Design review of a nanobody against a META domain-containing protein

The target, a META domain-containing protein from Alphaproteobacteria (possibly one domain of it): MRLLLLIPALAILGYCKDETVTGHGGADVIWRLAAIDNVPFTADASLWFPEEGVIAGAAPCNRFTARQAAPYPWFHAEAITVGDAACPQLEAEAQFLGTLADMTLVEVIGPVMILSTETGREMVFQAGK

The starting nanobody: QVQLQESGGGLVQAGGSLRLSCAASGSKFRFYAMDWDRQAPGKQRELVATIEPNDYENYADSVKGRFTISRDNAKNTVYLQMNSLKPEDTAVYYCNAEYLLPGGLTLQYWGQGTQVTVSS

Here is the predicted structure of the unmutated complex.
């Protein structure tokens, strides 16, 4: 009877699980944007998941943050906040952040992360060093 | 909380070189932007170099081509290689870690500094 009381307590402790992409292979990696819709992205853009519910990153000109609480395999980059520095790659930055804001699905396959929409838009990221 | 400890400072002749190190505690080092700042006597602290989590480097104009910032995520350490040192590089050098927060704010953590003195 005493052993049965310990099992429920251990089961309760095991339910503290991150359901977002961060808990499904997204963590501990700097994700570098390689392509949007099969077109190589030549400016530099990166993002990472430093903790549950958070996106941080480097757009081509500015640092940015966003919130991401959708459970895997869903994705929403919400409340994107970006700096206001000007640089020659602002058009690429707008493309990156604008496309990121539209993504609704995420898949992590080893060193590759794919964001996509149901309409066939996609962003392909590769794991950095 | 991050603890930062600088080392490698000292006295060097003009034209010489030094390598500064900054060891960081904690588990999220790879997500910090790491900075070297310096403060000369009677002057305000100035940013010298930054290395981003994606390894992008930025430098103050006064040190471009002479100083190189680098990081080793496996060792939780950032470095500043200082070449062609000039007397005006004399300062206390500080390691700084920046952590991005939602809403565009940053947390900053500072080391205690290491003295670099460049003599003629």
């Amino acid at each position: 009877m005493r052993l049965l009381l310990l099992i429920p307590a251990l089961a309760i402790l095991g339910y503290c699980k991150d359901e977002t992409v961060t808990g499904h292979g997204g963590a501990d990696v700097i994700w570098r944007l390689a392509a949007i819709d099969n077109v190589p992205f030549t400016a530099d853009a990166s993002l990472w998941f430093p903790e549950e519910g958070v996106i941080a990153g480097a757009a081509p000109c500015n640092r940015f943050t966003a919130r991401q609480a959708a459970p895997y395999p869903w994705f929403h980059a919400e409340a994107i906040t970006v700096g206001d520095a000007a640089c020659p790659q602002l058009e690429a930055e707008a493309q990156f952040l604008g496309t990121l804001a539209d993504m609704t699905l995420v898949e992590v396959i080893g060193p590759v992360m794919i964001l996509s929409t149901e309409t066939g838009r996609e962003m392909v990221f590769q794991a950095g060093k | 909380q991050v603890q930062l400890q600088e080392s490698g400072g000292g006295l060097v002749q003009a034209g010489g070189s030094l390598r500064l190190s900054c060891a960081a505690s904690g588990s999220k080092f790879r997500f910090y932007a790491m900075d070297w700042d310096r403060q000369a006597p009677g002057k305000q602290r100035e940013l010298v170099a930054t290395i981003e989590p994606n390894d992008y480097e930025n430098y103050a104009d006064s040190v471009k081509g002479r100083f190189t910032i680098s990081r080793d995520n496996a060792k939780n350490t950032v470095y500043l290689q200082m070449n062609s040192l000039k007397p005006e590089d004399t300062a206390v050098y500080y390691c700084n870690a920046e952590y991005l927060l939602p809403g565009g704010l940053t947390l900053q953590y500072w080391g205690q500094g290491t003295q670099v003195t460049v003599s003629s």

The site is a face of target strands carrying Arg32, Trp48, Val54, Arg63 and Thr65, bordered by loops that include Ile30, Asp44, Pro50 and Glu51. The nanobody meets it with all three CDRs, and residues are numbered sequentially along each chain, not by an antibody scheme. All structures and binding outcomes here are computed, not measured. Each step makes a replacement in the best design so far, called the parent sequence.

Step 1. Binder Tyr99 in CDR3, which rests against target Pro50, is changed to His. The variant is predicted to underperform the parent sequence and is dropped. His99 keeps no stable contact with the target. Aromatic rings stack well on proline, and the smaller, more polar imidazole is probably a poorer partner than a six-membered ring.

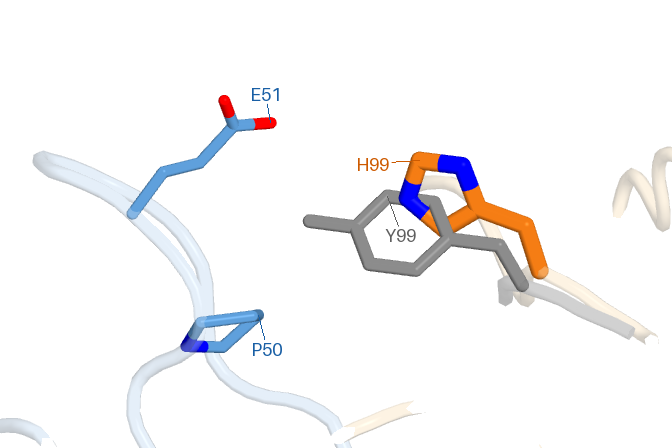
Binder Tyr99 to His near target Pro50 and Glu51, with the old side chain in gray, the new one in orange and target residues in blue. Throughout, dashed lines are the polar contacts of just the one model drawn; a bond that most other predictions lack is treated as absent in the text.

Step 2. Binder Asn54 in CDR2 makes a backbone hydrogen bond to target Arg32 and lies against target Ser46. Given Asn54 to Gln, the variant is expected to equal the parent sequence in binding, so Asn stays. Gln54 keeps the bond to Arg32 but leaves Ser46, while binder Tyr99 gains a hydrogen bond to target Glu51. A bond made through the backbone is plausibly indifferent to a slightly longer side chain.

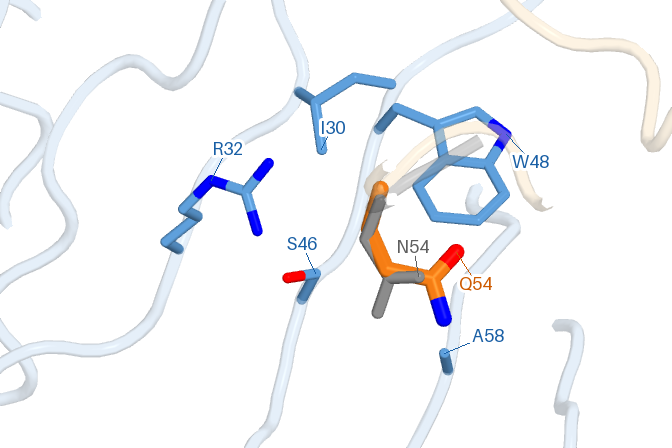
Binder Asn54 to Gln, with target Arg32, Ser46 and Trp48.

Step 3. The replacement is Tyr56 to His in CDR2, where the tyrosine touches and hydrogen-bonds to target Asp44. It is predicted to leave binding essentially unchanged and is not kept. His56 has no lasting hold on the target, which suggests that the tyrosine's contact with Asp44 is worth little.

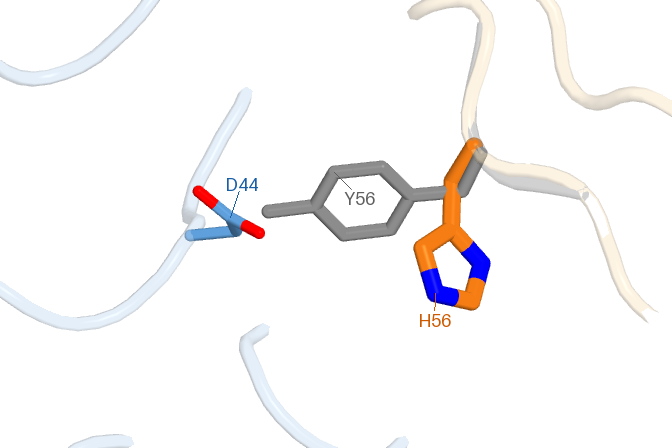
Binder Tyr56 to His beside target Asp44.

Step 4. Binder Tyr99, the partner of target Pro50, becomes Phe. This mutant should bind about as well as the parent sequence, which is retained. Phe99 still sits on Pro50, and the backbone hydrogen bond to target Thr65 passes from binder Gly103 to Leu101. Read with step 1, this suggests that the six-membered ring matters and the hydroxyl is dispensable.

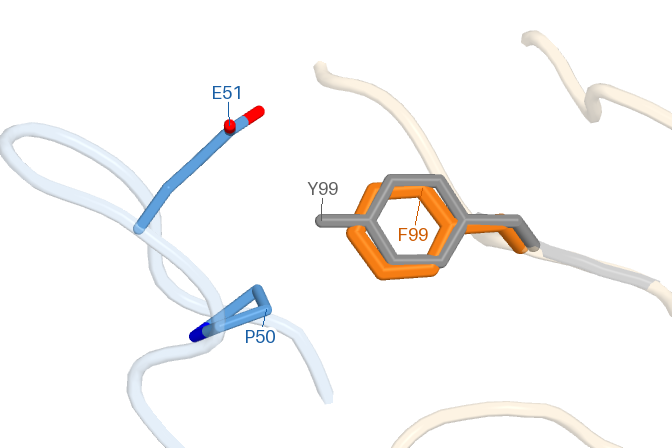
Binder Tyr99 to Phe near target Pro50 and Glu51.

Step 5. Binder Ala33 in CDR1, which only grazes target Arg63, is changed to Glu. The variant ranks below the parent sequence in predicted binding and is discarded. Glu33 forms a salt bridge with Arg63, but binder Glu52 loses its own. With Glu52 and Glu98 already serving that arginine, another carboxylate probably crowds like charges together without adding net attraction.

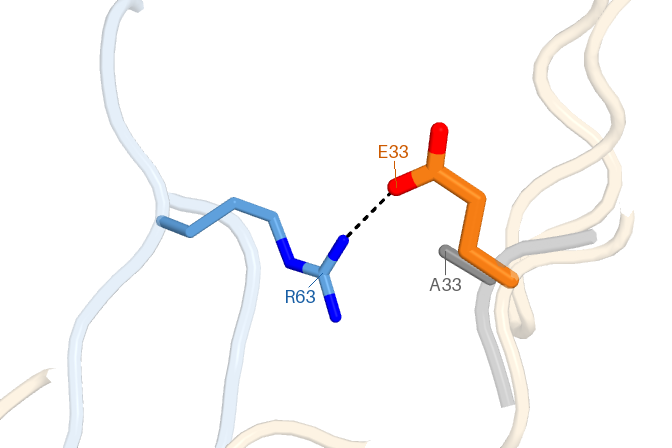
Binder Ala33 to Glu beside target Arg63.

Step 6. Binder Leu107 in CDR3 has no persistent contact with the target. With Leu107 to Asp, the variant is expected to surpass the parent sequence in binding, and it becomes the new parent. Asp107 makes no steady contact either, and the salt bridge from binder Lys28 to target Glu51 disappears. The contacts do not explain the gain, though an indirect effect on the loop's shape is possible.

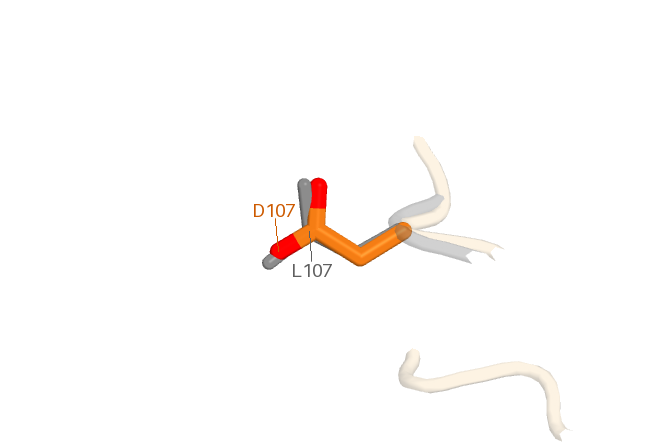
Binder Leu107 to Asp, with no target residue close enough to be drawn.

Step 7. The replacement is Glu52 to Trp in CDR2, at a residue that forms a salt bridge with target Arg63. The calculations predict about the same binding, so Glu stays. Trp52 lies against target Ala58 and Arg63. Elsewhere, binder Tyr99 and Leu101 gain hydrogen bonds to target Glu51 and Thr65 respectively, and binder Asn54 slips off target Ser46. An indole can stack on arginine, so packing may make up for the lost charge pair.

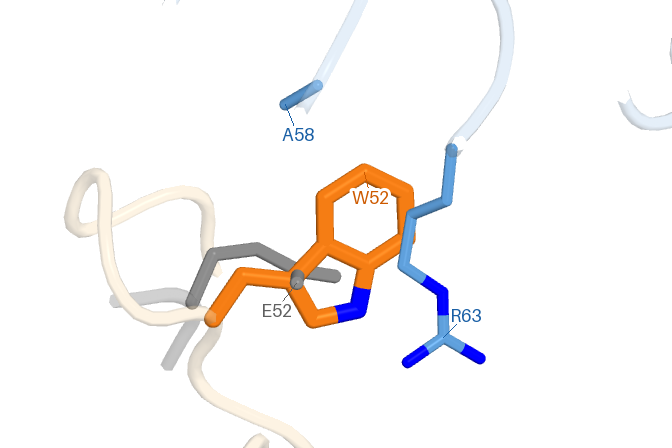
Binder Glu52 to Trp, with target Ala58 and Arg63.

Step 8. Binder Tyr56, which in the current parent sequence no longer holds the target steadily, becomes Arg. This mutant should bind more tightly than its parent, and Arg56 is carried forward. It lies against target Asp44, forms a salt bridge with it, and hydrogen-bonds to the backbone of target Asp44 and Ala59. A long side chain with a positive, hydrogen-donating tip likely reaches acceptors that Tyr and His engage poorly.

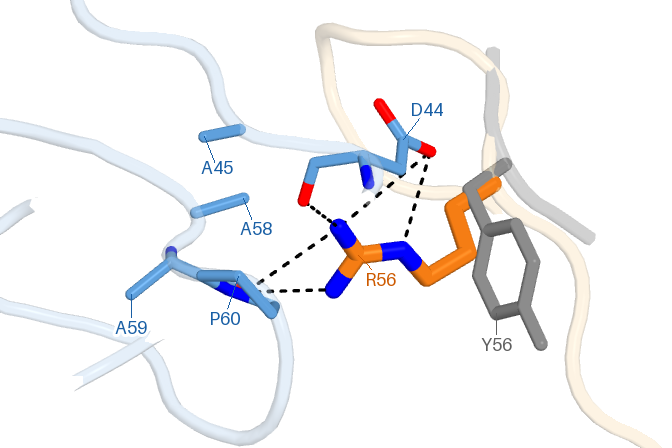
Binder Tyr56 to Arg, with target Asp44, Ala59 and Pro60.

Step 9. Binder Leu105 in CDR3, without any stable target contact, is changed to Arg. The variant matches the parent sequence in predicted binding and is not adopted. Arg105 finds no partner either, consistent with a position outside the interface.

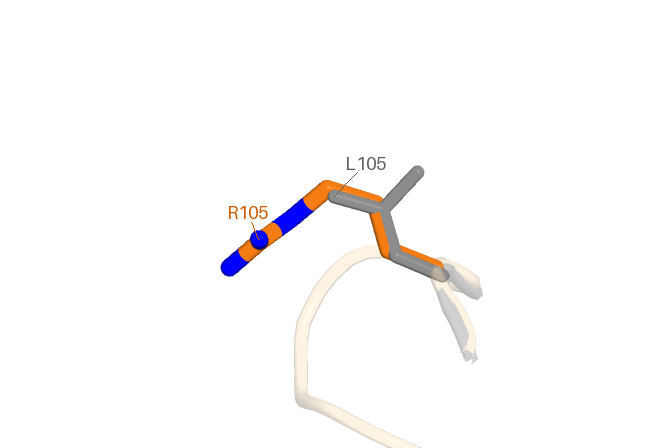
Binder Leu105 to Arg, with no target residue near enough to be shown.

Step 10. Binder Phe31 in CDR1 nestles among target Asp28, Ile30, Trp48 and Pro50. Given Phe31 to Ile, the variant is expected to fall short of the parent sequence in binding, so Phe stays. Ile31 keeps Trp48 and Pro50 but loses Asp28 and Ile30, the latter now touched by binder Arg30. Binder Asn54 also loses a hydrogen bond to target Ser46, and binder Arg56 stops packing against target Asp44. A smaller, branched side chain probably cannot cover this largely hydrophobic patch as a flat ring does.

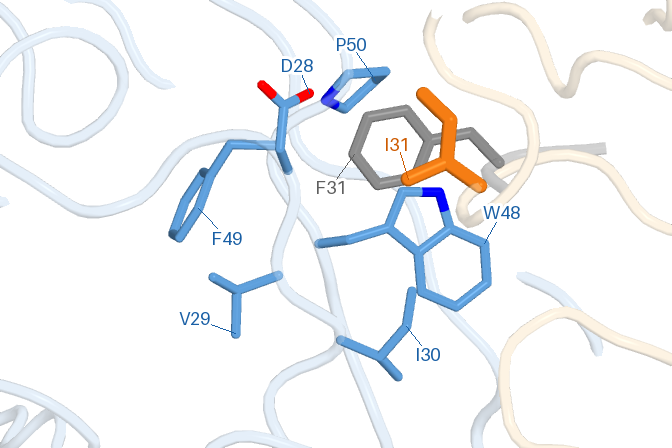
Binder Phe31 to Ile among target Asp28, Ile30, Trp48 and Pro50.

Step 11. The replacement is Pro102 to Tyr in CDR3, where the proline rests on target Val54. Binding is predicted to be much the same, and the parent sequence stands. Tyr102 keeps Val54, extends over target Ala66 and Arg67, and hydrogen-bonds to Arg67, while binder Asn54 loses its hydrogen bond to target Ser46. The extra reach brings no evident benefit, perhaps because covering Val54 is most of what this position contributes.

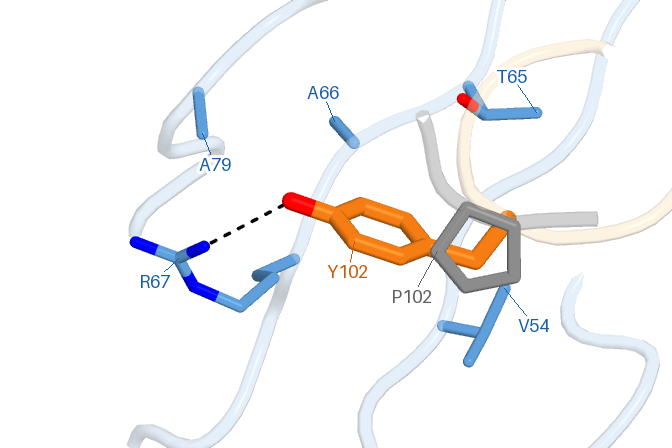
Binder Pro102 to Tyr, with target Val54, Ala66 and Arg67.

Step 12. Binder Ala33, still only brushing target Arg63, becomes Ile. This mutant should bind more strongly than the parent sequence, and it takes over as parent. Ile33 packs against Arg63. Binder Pro53 now touches target Ile30, binder Arg56 hydrogen-bonds to the backbone of target Pro60, and binder Tyr99 bonds to target Glu51. The Asn54 hydrogen bond to target Ser46 and the Arg56 packing on target Asp44 are lost. Unlike Glu, Ile probably fills the space beside the arginine without competing with the acids already there.

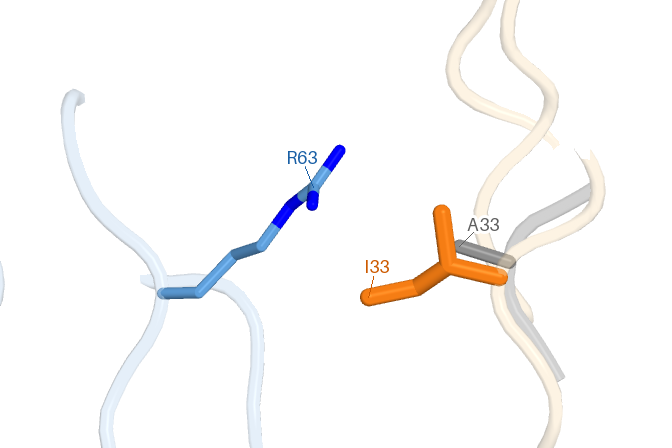
Binder Ala33 to Ile beside target Arg63.

Step 13. Binder Gly103 in CDR3, now in only glancing contact with target Thr65 and Thr81, is changed to Pro. The variant is modelled as level with the parent sequence and is set aside. Pro103 skims those residues and target Arg67. The backbone hydrogen bond to Thr65 moves from binder Leu101 to Gly104, binder Pro102 settles against Thr65, and binder Leu100 leaves target Arg63. The loop seems to trade one set of contacts for a comparable one.

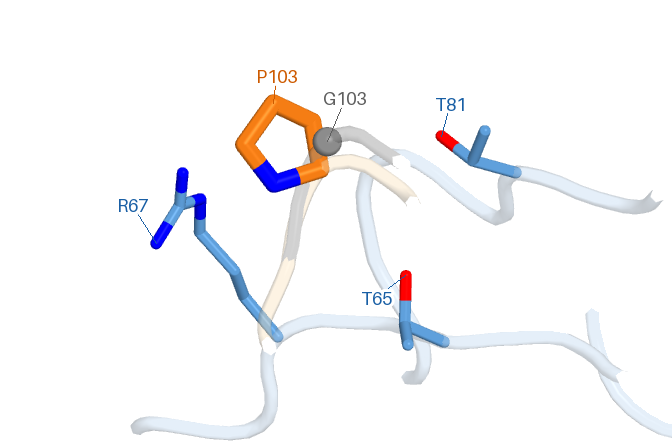
Binder Gly103 to Pro near target Thr65, Arg67 and Thr81.

Step 14. Binder Gly104 in CDR3 lightly touches target Thr65 and Thr81. With Gly104 to Trp, the variant is expected to trail the parent sequence in binding, so Gly stays. Trp104 spreads over target Thr81, Val82 and Gly83, while binder Arg56 loses its bond to the target Pro60 backbone. The added surface does not pay, possibly because the loop needs glycine's flexibility or the bulky ring shifts the whole nanobody.

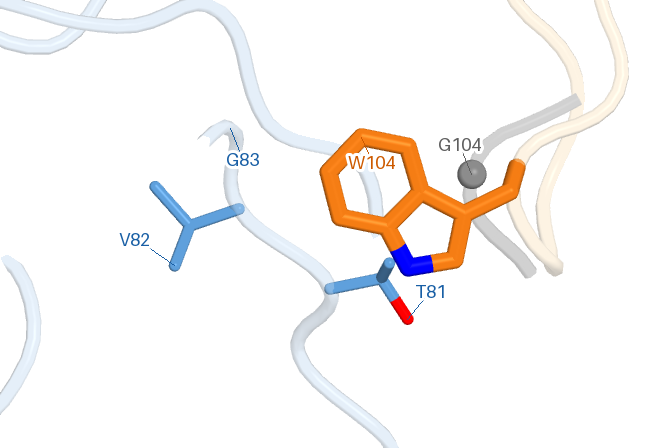
Binder Gly104 to Trp, with target Thr81, Val82 and Gly83.

Step 15. The replacement is Leu101 to Val in CDR3, at a residue making a backbone hydrogen bond to target Thr65. No clear change in binding is predicted, and Leu is kept. Val101 loses the bond and only brushes Thr65, so that bond appears to contribute little by itself.

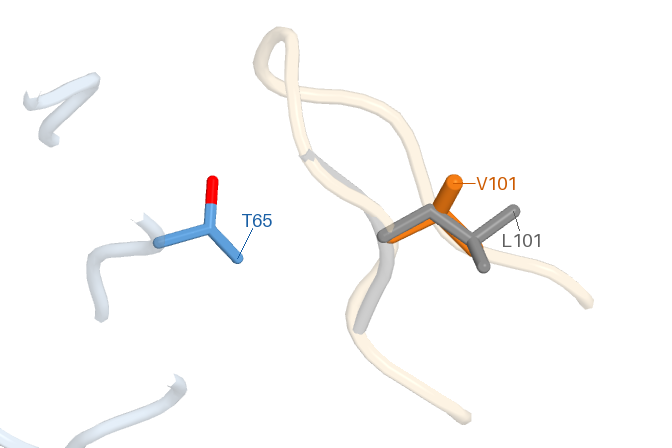
Binder Leu101 to Val beside target Thr65.

Step 16. Binder Pro102, which now lies against target Val54 and Arg67, becomes Ile. This mutant should bind much as the parent sequence does and is not taken forward. Ile102 touches the same residues. With Pro, Tyr and Ile all comparable, the position seems to accept varied side chains that can cover Val54.

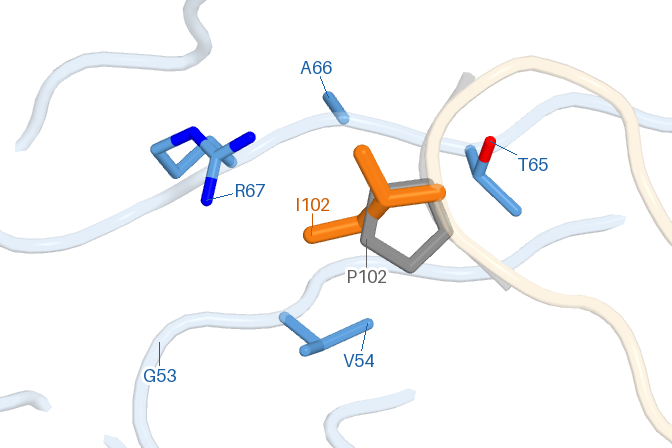
Binder Pro102 to Ile, with target Val54 and Arg67.

The best design is the one from step 12, carrying Ala33 to Ile, Tyr56 to Arg and Leu107 to Asp. It is predicted to bind far better than the starting nanobody, and its interface is modelled with confidence.

Its sequence: QVQLQESGGGLVQAGGSLRLSCAASGSKFRFYIMDWDRQAPGKQRELVATIEPNDRENYADSVKGRFTISRDNAKNTVYLQMNSLKPEDTAVYYCNAEYLLPGGLTDQYWGQGTQVTVSS

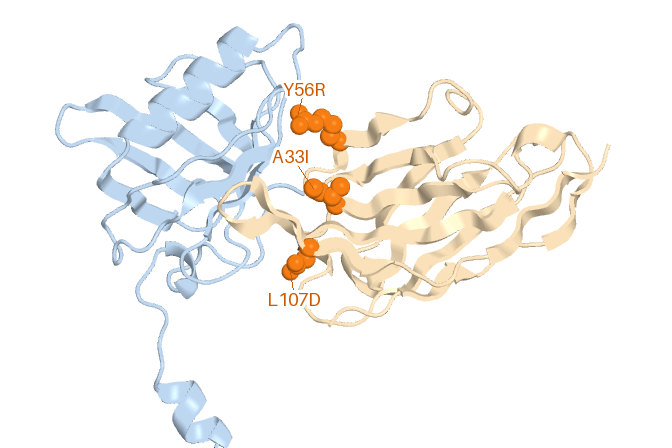
The final complex, with the target in pale blue, the binder in pale orange and the side chains that differ from the start as orange spheres.

The predictions favor a binder that covers the target's hydrophobic patch with aromatic rings: Phe31 against target Ile30, Trp48 and Pro50, and Tyr or Phe at binder position 99 against Pro50. Target Arg63 is best served by a mix of charge and packing, with binder Glu52 and Glu98 supplying salt bridges and Ile33 and Leu100 lying against it. Trp is an even trade at position 52.

At binder position 56, the predictions favor Arg, which in the final model hydrogen-bonds to the backbone of target Ala59 and Pro60 and no longer holds Asp44 steadily. Binder Asn54 and Asp55 engage target Arg32 throughout the final arrangement, although Asp55 is untested. Asp is preferred to Leu at binder position 107 for reasons the contacts do not reveal, while positions 101, 102, 103 and 105 tolerate the replacements tried.

The predictions argue against trading the binder's rings for Ile at position 31 or His at 99, adding an acid at 33, or putting a side chain as bulky as Trp at 104. On this target, a new contact alone is a poor guide to predicted binding, so check what it displaces elsewhere in the interface.